# Reshaping a minibinder against a bacterial microcompartment protein

The target was a protein from bacterial microcompartments, which are protein shells that enclose metabolic enzymes. The binding site combined a helix, bearing both hydrophobic and charged side chains, with neighboring strands and loops.

The target sequence, possibly one domain of the full protein: MTQEALGMIETRGLVGSIEAADAMVKAANVTLVGQRLTGGGLVTVMVRGDVGAVKAAVDAGTAAATRVGEVISTHVIPRPHTDTETILPSPQGGRTENVSISQD

The starting design, a helical minibinder of 63 residues: SAKEQFRKILERRAERGPDFLAAMGISADSFEAFAAKMEEYVKEGYLSEEEMEAALEFYLENR

Predicted structure:
């Protein structure tokens, strides 16, 4: 139901992106979501998992990618876009998060 | 060298199974399609020519 955290590493070139992706999935329990070729030689690779795993993966991936190429940016979204989750009134018999807030 | 480095990277990643390299855009249905894809990567700045050479050699050895 709840989307997992999302980790992203943007590199210059595919070699760094491949190394980042490999290191990310080796370093933590994350799933490779894919990559995007964003133009100008820049590639972004993405993984999902719990927030701690994603943070560890991005750290390891950045180190690995830096060894073979240039890392342009990194980003971790601990709770990527929860609008659909917050729209659902009570997906699990009253999500406990809702009962701890006044209403909604 | 960049060629040797990328060659080893490809070999290690192929051991993860075919889906990993395909997800990273390093696959194609034929050598001709693969070569065209690698050349486009070089033209767009995603690979160097040495890295493309490594990929082409890797593909031929593992097709």
């Amino acid at each position: 139901m709840t989307q997992e955290a999302l980790g992203m590493i943007e590199t210059r070139g595919l070699v760094g992106s491949i190394e980042a992706a490999d290191a990310m999935v080796k370093a933590a329990n994350v799933t490779l979501v894919g990559q995007r070729l964003t133009g100008g030689g820049l590639v972004t690779v993405m993984v999902r998992g719990d927030v701690g795993a994603v943070k560890a993966a991005v750290d390891a991936g950045t180190a690995a990618a830096t060894r073979v190429g240039e890392v342009i940016s990194t980003h971790v979204i601990p709770r990527p876009h929860t609008d659909t989750e917050t729209i659902l009134p009570s997906p699990q018999g009253g999500r406990t998060e809702n009962v701890s807030i006044s209403q909604d | 060298s960049a060629k040797e480095q990328f060659r080893k990277i490809l070999e290690r990643r192929a051991e993860r199974g075919p889906d990993f390299l395909a997800a990273m855009g390093i696959s194609a249905d034929s050598f001709e399609a693969f070569a065209a894809k690698m050349e486009e990567y070089v033209k767009e700045g995603y690979l160097s020519e040495e890295e493309m050479e490594a990929a082409l050699e890797f593909y031929l050895e593992n097709r």

At one end of the site, target Leu14, Leu37, Leu42 and Val43 formed a hydrophobic patch beside a glycine-rich loop. Ile18 and Ala21 lay in the middle, and Glu19, Asp22 and Lys26 made a charged edge along the same helix.

All structures and outcomes described here are predictions from a structural model, plausible but untested by experiment. Each trial was made from the best design so far and compared with it.

## The hydrophobic patch and the middle of the site

Trial 1 made the binder changes Tyr46Met and Glu51Tyr. Tyr46, in a loop, had rested against target Leu14, Leu37, Gly41, Leu42 and Val43, with hydrogen bonds to the backbones of Leu14 and Gly39. Glu51, in helix 4, had touched target Val15. By the model, the variant was far less likely to bind. It had no reliable placement on the target. Losing the tyrosine's ring and hydroxyl was a plausible cause, though the changes were not tested separately.

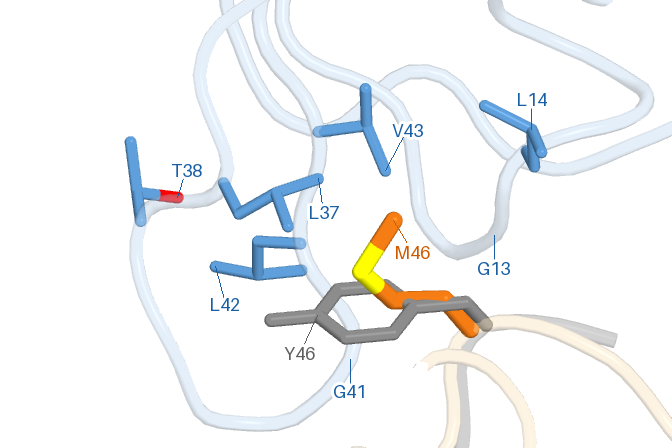
Binder Tyr46Met near target Leu14, Leu37 and Val43, with the old side chain in gray, the new one in orange and target residues in blue. Only one of the repeated predictions is pictured each time, with dashes for its possible hydrogen bonds; only those that persist from model to model count as bonds in the text.

Trial 2 paired Phe6Ile with Met24Arg. Phe6, in helix 1, had covered target Val15 and Ile18, while Met24, in helix 2, had nestled among target Ser17, Ile18, Ala21, Gln35 and Val45. The pair was predicted to weaken binding. No convincing bound arrangement emerged, perhaps because arginine brought a charge into a mostly nonpolar pocket while isoleucine offered less surface than the ring.

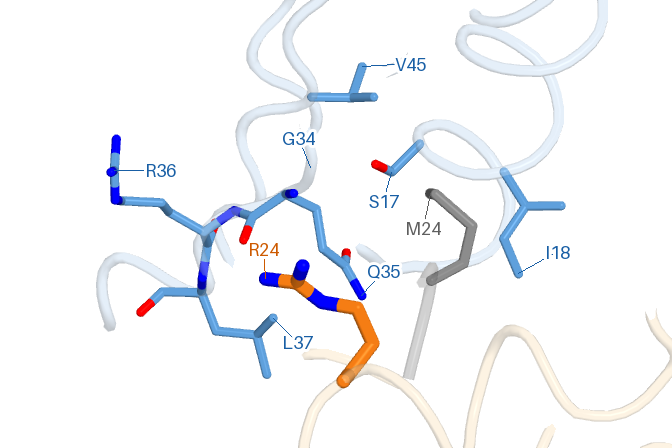
Binder Met24Arg laid onto the earlier design's pose, near target Ser17, Ile18, Gln35 and Val45.

Trial 3 combined Arg16Tyr and Tyr41Ile. Arg16, in helix 1, had formed a salt bridge with target Asp22 while lying against the similarly charged Lys26. Tyr41, in helix 3, had touched target Leu14 and Leu37. The variant came out behind in the prediction. Tyr16 hydrogen-bonded to Lys26 but offered no salt bridge, and Ile41 reached only Leu14. Binder Arg13 also lost its bridge to target Glu19, and binder Tyr46 its packing against Leu14, so both charge pairing and hydrophobic coverage probably suffered.

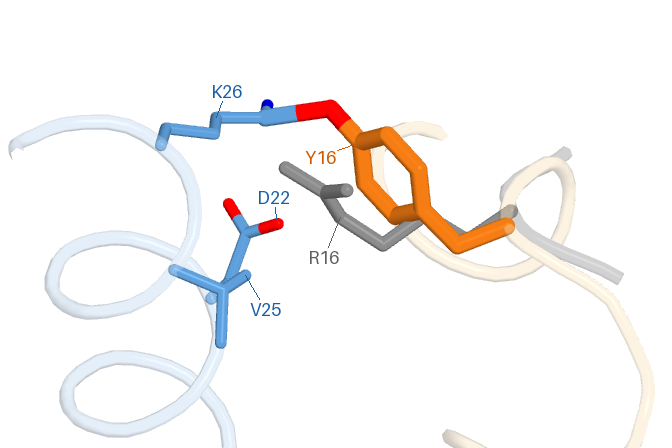
Binder Arg16Tyr beside target Asp22, Val25 and Lys26.

Trial 4 changed two loop residues, Ile26Phe and Leu47Met, which had touched target Ile18 and Leu14 respectively. This was expected to hurt. Phe26 reached both Leu14 and Ile18, but Met47 only grazed Leu14. The ring's extra reach may not have compensated for looser packing next to it.

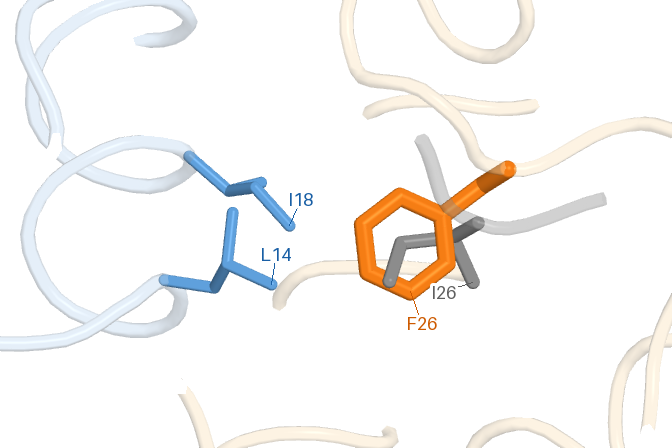
Binder Ile26Phe beside target Leu14 and Ile18.

## The target helix and its flanks

Trial 5 introduced Arg13Asn and Arg16Thr in helix 1. Both arginines had formed salt bridges with target Asp22 close to Lys26, and Arg13 had also paired with Glu19. The changes were predicted to be tolerated, with no clear gain, and were not kept. Asn13 made little contact, Thr16 hydrogen-bonded to Lys26, and packing around binder helix 2 rearranged. Relief from repulsion by Lys26 may have offset the lost salt bridges.

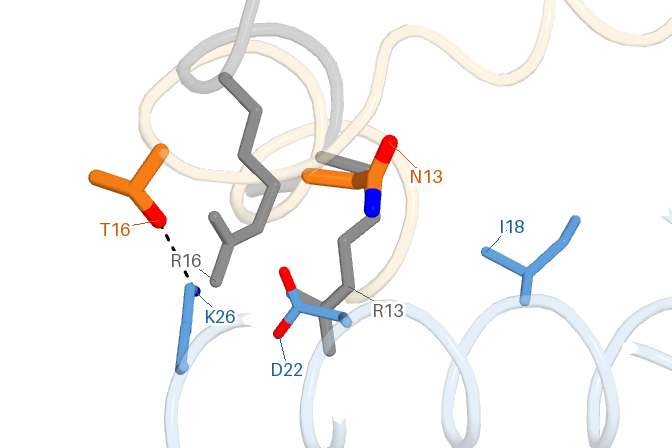
Binder Arg13Asn and Arg16Thr near target Ile18, Asp22 and Lys26, with the old binder laid onto the new pose.

Trial 6 made Gln5Leu and Arg16Asn. Gln5, in helix 1, had leaned on target Val68, and Arg16 had engaged target Asp22 and Lys26. The model judged this variant less likely to bind. It could not be placed with confidence, leaving no contacts to explain the result.

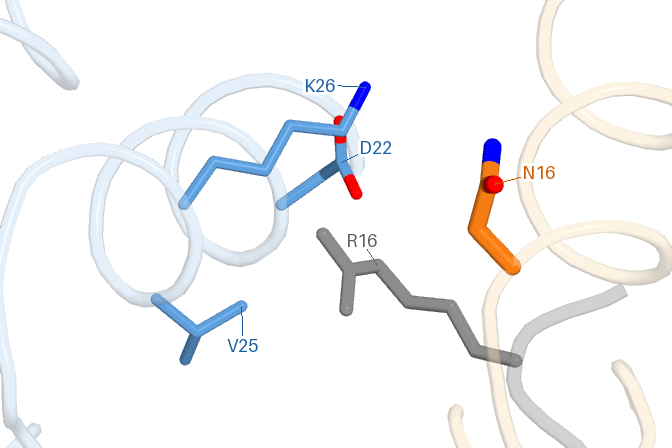
Binder Arg16Asn laid onto the earlier design's pose, near target Asp22, Val25 and Lys26.

Trial 7 exchanged aromatic residues through Phe6Trp and Tyr41Phe. Phe6 had contacted target Val15 and Ile18, and Tyr41 target Leu14 and Leu37. Together the changes were predicted to be damaging. The bound position was uncertain. Tryptophan may have been too bulky, or the tyrosine hydroxyl may have mattered in a way the contacts did not show.

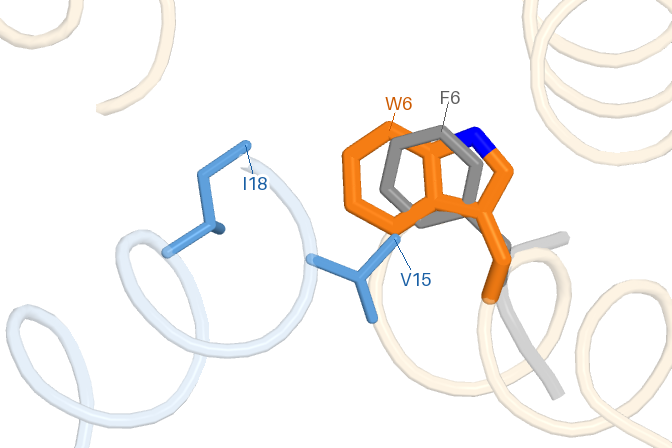
Binder Phe6Trp beside target Val15 and Ile18.

Trial 8 combined Ala23Lys and Ile26Met. Ala23, in helix 2, had only brushed target Leu32 and Gln35, and Ile26 had rested on target Ile18. The pair was predicted to strengthen binding, and the variant became the best design so far. Lys23 lay against Leu32 and hydrogen-bonded to its backbone, while Met26 kept the Ile18 contact. Either lysine's reach or methionine's flexibility could have supplied the gain.

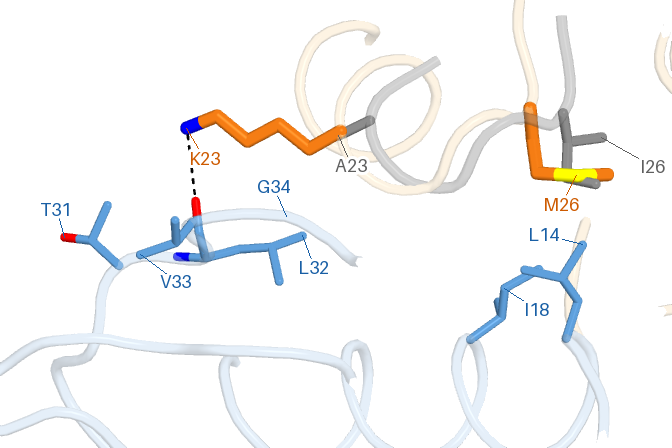
Binder Ala23Lys and Ile26Met near target Leu14, Ile18 and Leu32.

Trial 9 made Arg13Lys and Glu51Thr. In the updated design, Arg13 had merely skimmed target Ile18, while Glu51 still touched target Val15. The variant came out about level in the prediction and was set aside. Lys13 lay against Ile18 and formed salt bridges with target Glu19 and Asp22, and Thr51 retained Val15. Exposed salt bridges compete with water, which, along with nearby target Lys26, may explain why they added so little.

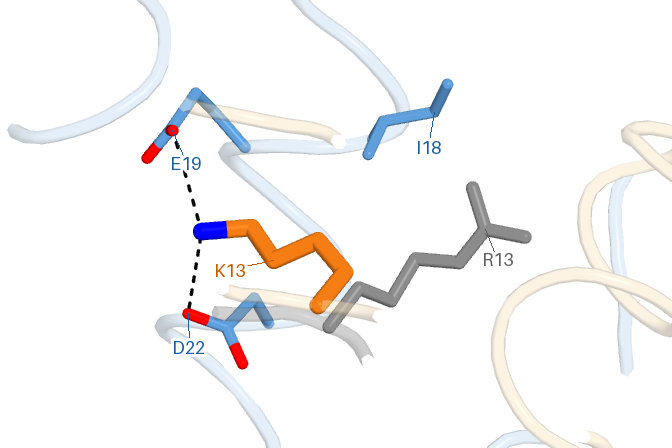
Binder Arg13Lys beside target Ile18, Glu19 and Asp22.

Trial 10 repeated Arg13Lys, at the position skimming target Ile18, with Gln5Leu, at the position touching target Val68. Predicted binding was essentially unchanged, and neither change was kept. Leu5 held the Val68 contact and Lys13 made the same bridges as before, again suggesting that extra charge pairs here were worth little.

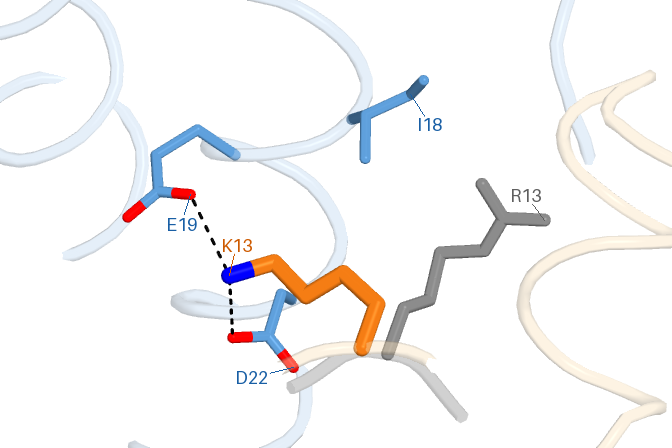
Binder Arg13Lys with target Ile18, Glu19 and Asp22.

## Between the target helix and the strands

Trial 11 introduced Phe20Tyr and Gly25Gln. Phe20, in helix 2, had sat against target Ala21, Asp22 and Leu32, and the loop residue Gly25 had scarcely reached target Gln35. These changes were expected to hurt. Tyr20 hydrogen-bonded to the backbone of Asp22 but no longer packed against that residue, and Gln25 bonded to the backbone of Gln35. The new bonds may not have repaid the cost of stripping water from polar groups or losing glycine's backbone freedom.

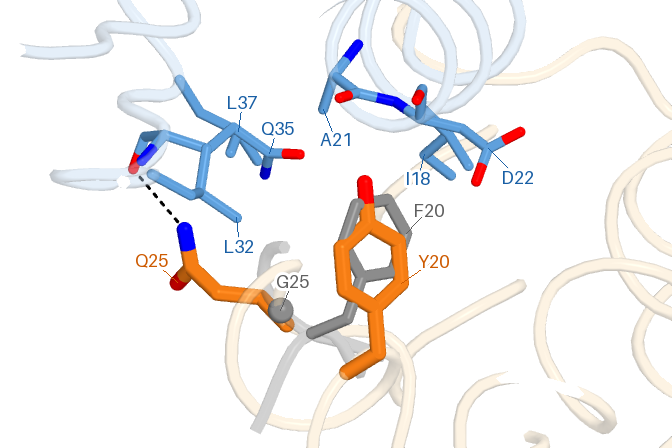
Binder Phe20Tyr and Gly25Gln near target Ala21, Asp22, Leu32 and Gln35.

Trial 12 paired Arg16Tyr with Leu47Trp. Arg16 had bridged to target Asp22, and Leu47 had touched target Leu14. The result was less likely to bind, by the model. Tyr16 lay against target Val25 and Lys26, Trp47 stayed on Leu14, and binder Arg12 took up a bridge to Asp22. As in trial 3, tyrosine at position 16 did not engage Asp22, a possible cost, although tryptophan's bulk could also have been responsible.

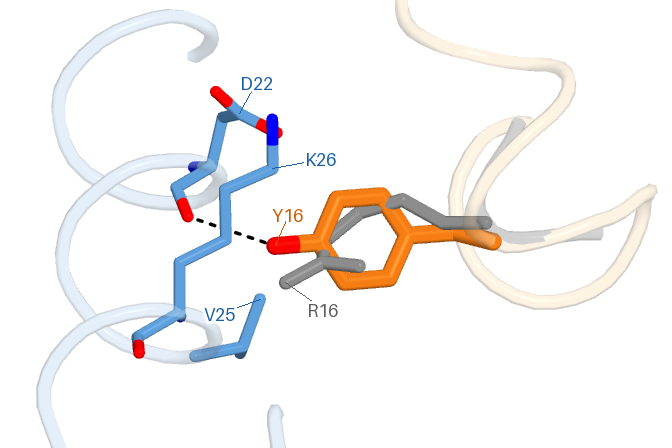
Binder Arg16Tyr near target Asp22, Val25 and Lys26.

Trial 13 made Phe20Arg and Tyr46Leu. Phe20 had covered target Ala21, Asp22 and Leu32, and Tyr46 the patch around target Leu14. The prediction put this variant behind. Arg20 touched only target Val25. Leu46 kept the backbone bond to Leu14 but lost target Leu42, Val43 and the bond to Gly39, and binder Tyr41 left target Leu37. A new backbone bond from binder Glu44 to target Gly41 and a bridge from binder Arg12 to Asp22 apparently could not replace the aromatic packing.

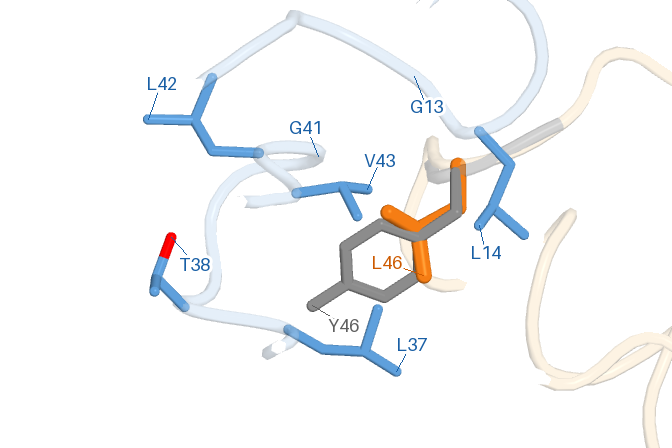
Binder Tyr46Leu near target Leu14, Leu37, Leu42 and Val43.

## Around target Asp22 and Lys26

Trial 14 combined Arg16Asn and Lys23Asn. Arg16 had paired with target Asp22, and Lys23 had packed against target Leu32 and bonded to its backbone. The changes were predicted to strengthen binding greatly, and both were carried forward. Asn16 hydrogen-bonded to target Asp22 and Lys26, while Asn23 only brushed target Gln35 and binder Phe20 lost its Leu32 contact. A neutral amide can donate and accept hydrogen bonds, which might suit a spot between opposite charges. Yet Arg16Asn had also been part of the setback in trial 6, so any benefit seemed to depend on its surroundings, and the contacts did not fully explain so large a gain.

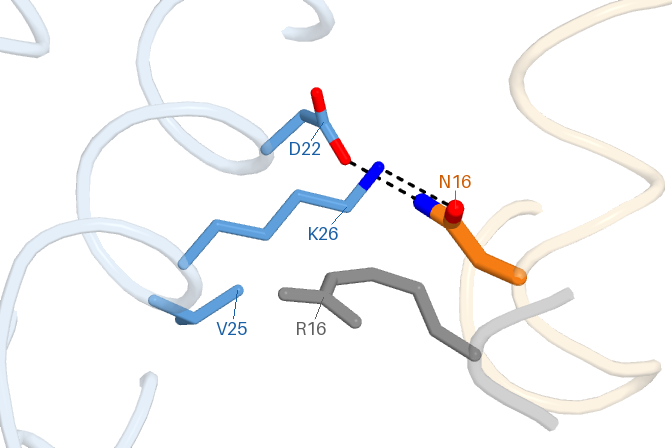
Binder Arg16Asn beside target Asp22, Val25 and Lys26.

Trial 15 made Gln5Leu and Arg13Ala. Gln5 had touched target Val68, and Arg13 had by now regained its bridges to target Glu19 and Asp22, close to Lys26. The pair was predicted to be advantageous, giving a new best design so far. Leu5 stayed on Val68, and Ala13 hardly met the target. Binder Ile9 gained target Ile18, and binder Arg12 gained a bridge to Glu19 and a backbone hydrogen bond with Lys26, while Asn16 lost its bond to Lys26. Trimming the arginine may have let its neighbors settle, although leucine's better match to a nonpolar valine could also have contributed.

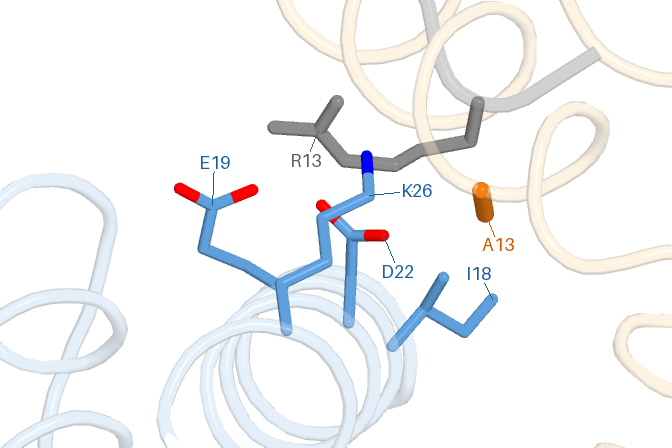
Binder Arg13Ala near target Ile18, Glu19, Asp22 and Lys26.

Trial 16 introduced Glu15Lys and Phe20Val. Glu15, in helix 1, had formed a salt bridge with target Lys26, and Phe20 had come to span target Ala21, Asp22, Val25 and Leu32. Binding was predicted to weaken. Lys15 found no stable partner, and Val20 reached only Leu32. Reversing a complementary charge and shrinking a central hydrophobic residue were both plausible costs.

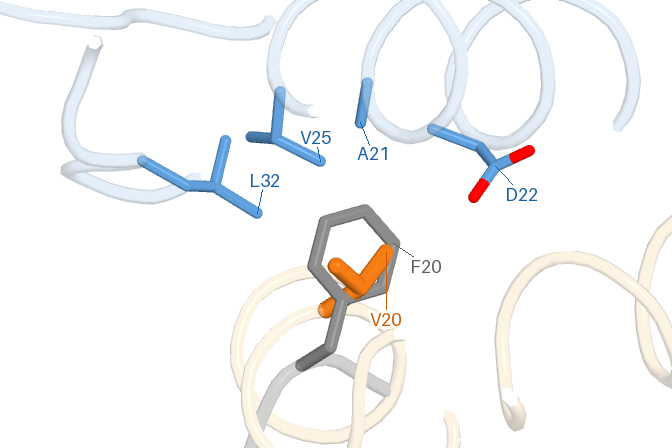
Binder Phe20Val near target Ala21, Asp22, Val25 and Leu32.

Trial 17 paired Glu15Trp with Asn16Tyr. Glu15 had bridged to target Lys26, and Asn16 had hydrogen-bonded to target Asp22. The variant came out far behind in the prediction. Trp15 lay on target Val25 and Lys26, Tyr16 reached target Leu32, and the binder shifted. Despite new salt bridges elsewhere, binder Phe6 lost target Val15 and Ile18. Accommodating the large rings probably pulled helix 1 off its hydrophobic footing.

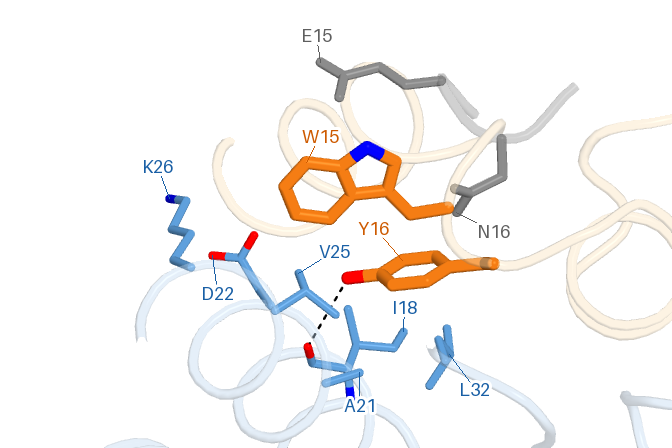
Binder Asn16Tyr and Glu15Trp near target Asp22, Val25, Lys26 and Leu32, with the old binder laid onto the new pose.

## The interface as a whole

The best design overall came from trial 15 and differed from the start by Gln5Leu, Arg13Ala, Arg16Asn, Ala23Asn and Ile26Met. By the model, it was far more likely to bind than the starting design, and its interface was predicted with confidence.

Its sequence: SAKELFRKILERAAENGPDFLANMGMSADSFEAFAAKMEEYVKEGYLSEEEMEAALEFYLENR

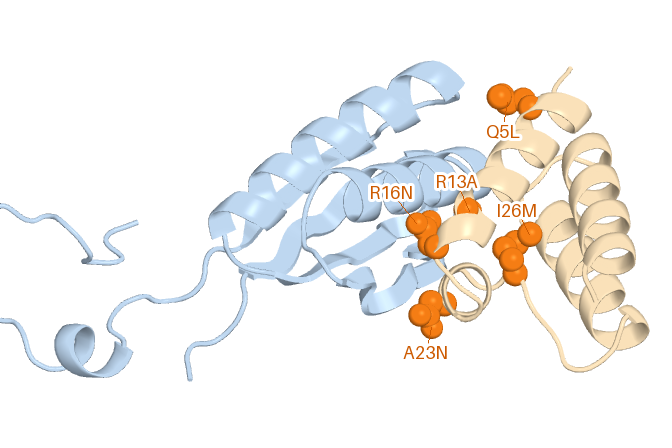
The final complex, with the target in pale blue, the binder in pale orange and side chains that differ from the start as orange spheres.

The predictions favored a binder that kept its hydrophobic anchors: Tyr46 beside the target's glycine-rich loop, Met24 between helix and strands, Phe20 over target Ala21 and Leu32, and Phe6 on target Val15 and Ile18. Binder Tyr41 and Leu47 completed the cover of target Leu14. Every variant that altered one of these fell behind, though always alongside a second change. Nonpolar binder Leu5, Ile9 and Met26 extended the packing over target Val68 and Ile18.

Along the charged edge, the predictions favored a combination of small alanine at binder position 13 and neutral asparagine at 16, with another asparagine nearby at 23, leaving binder Arg12 and Glu15 to pair with target Glu19 and Lys26. They disfavored variants with tyrosine at 16, arginine at 20 or 24, or tryptophan at 6, 15 or 47. Above all, they favored preserving close hydrophobic packing over simply adding salt bridges or hydrogen bonds.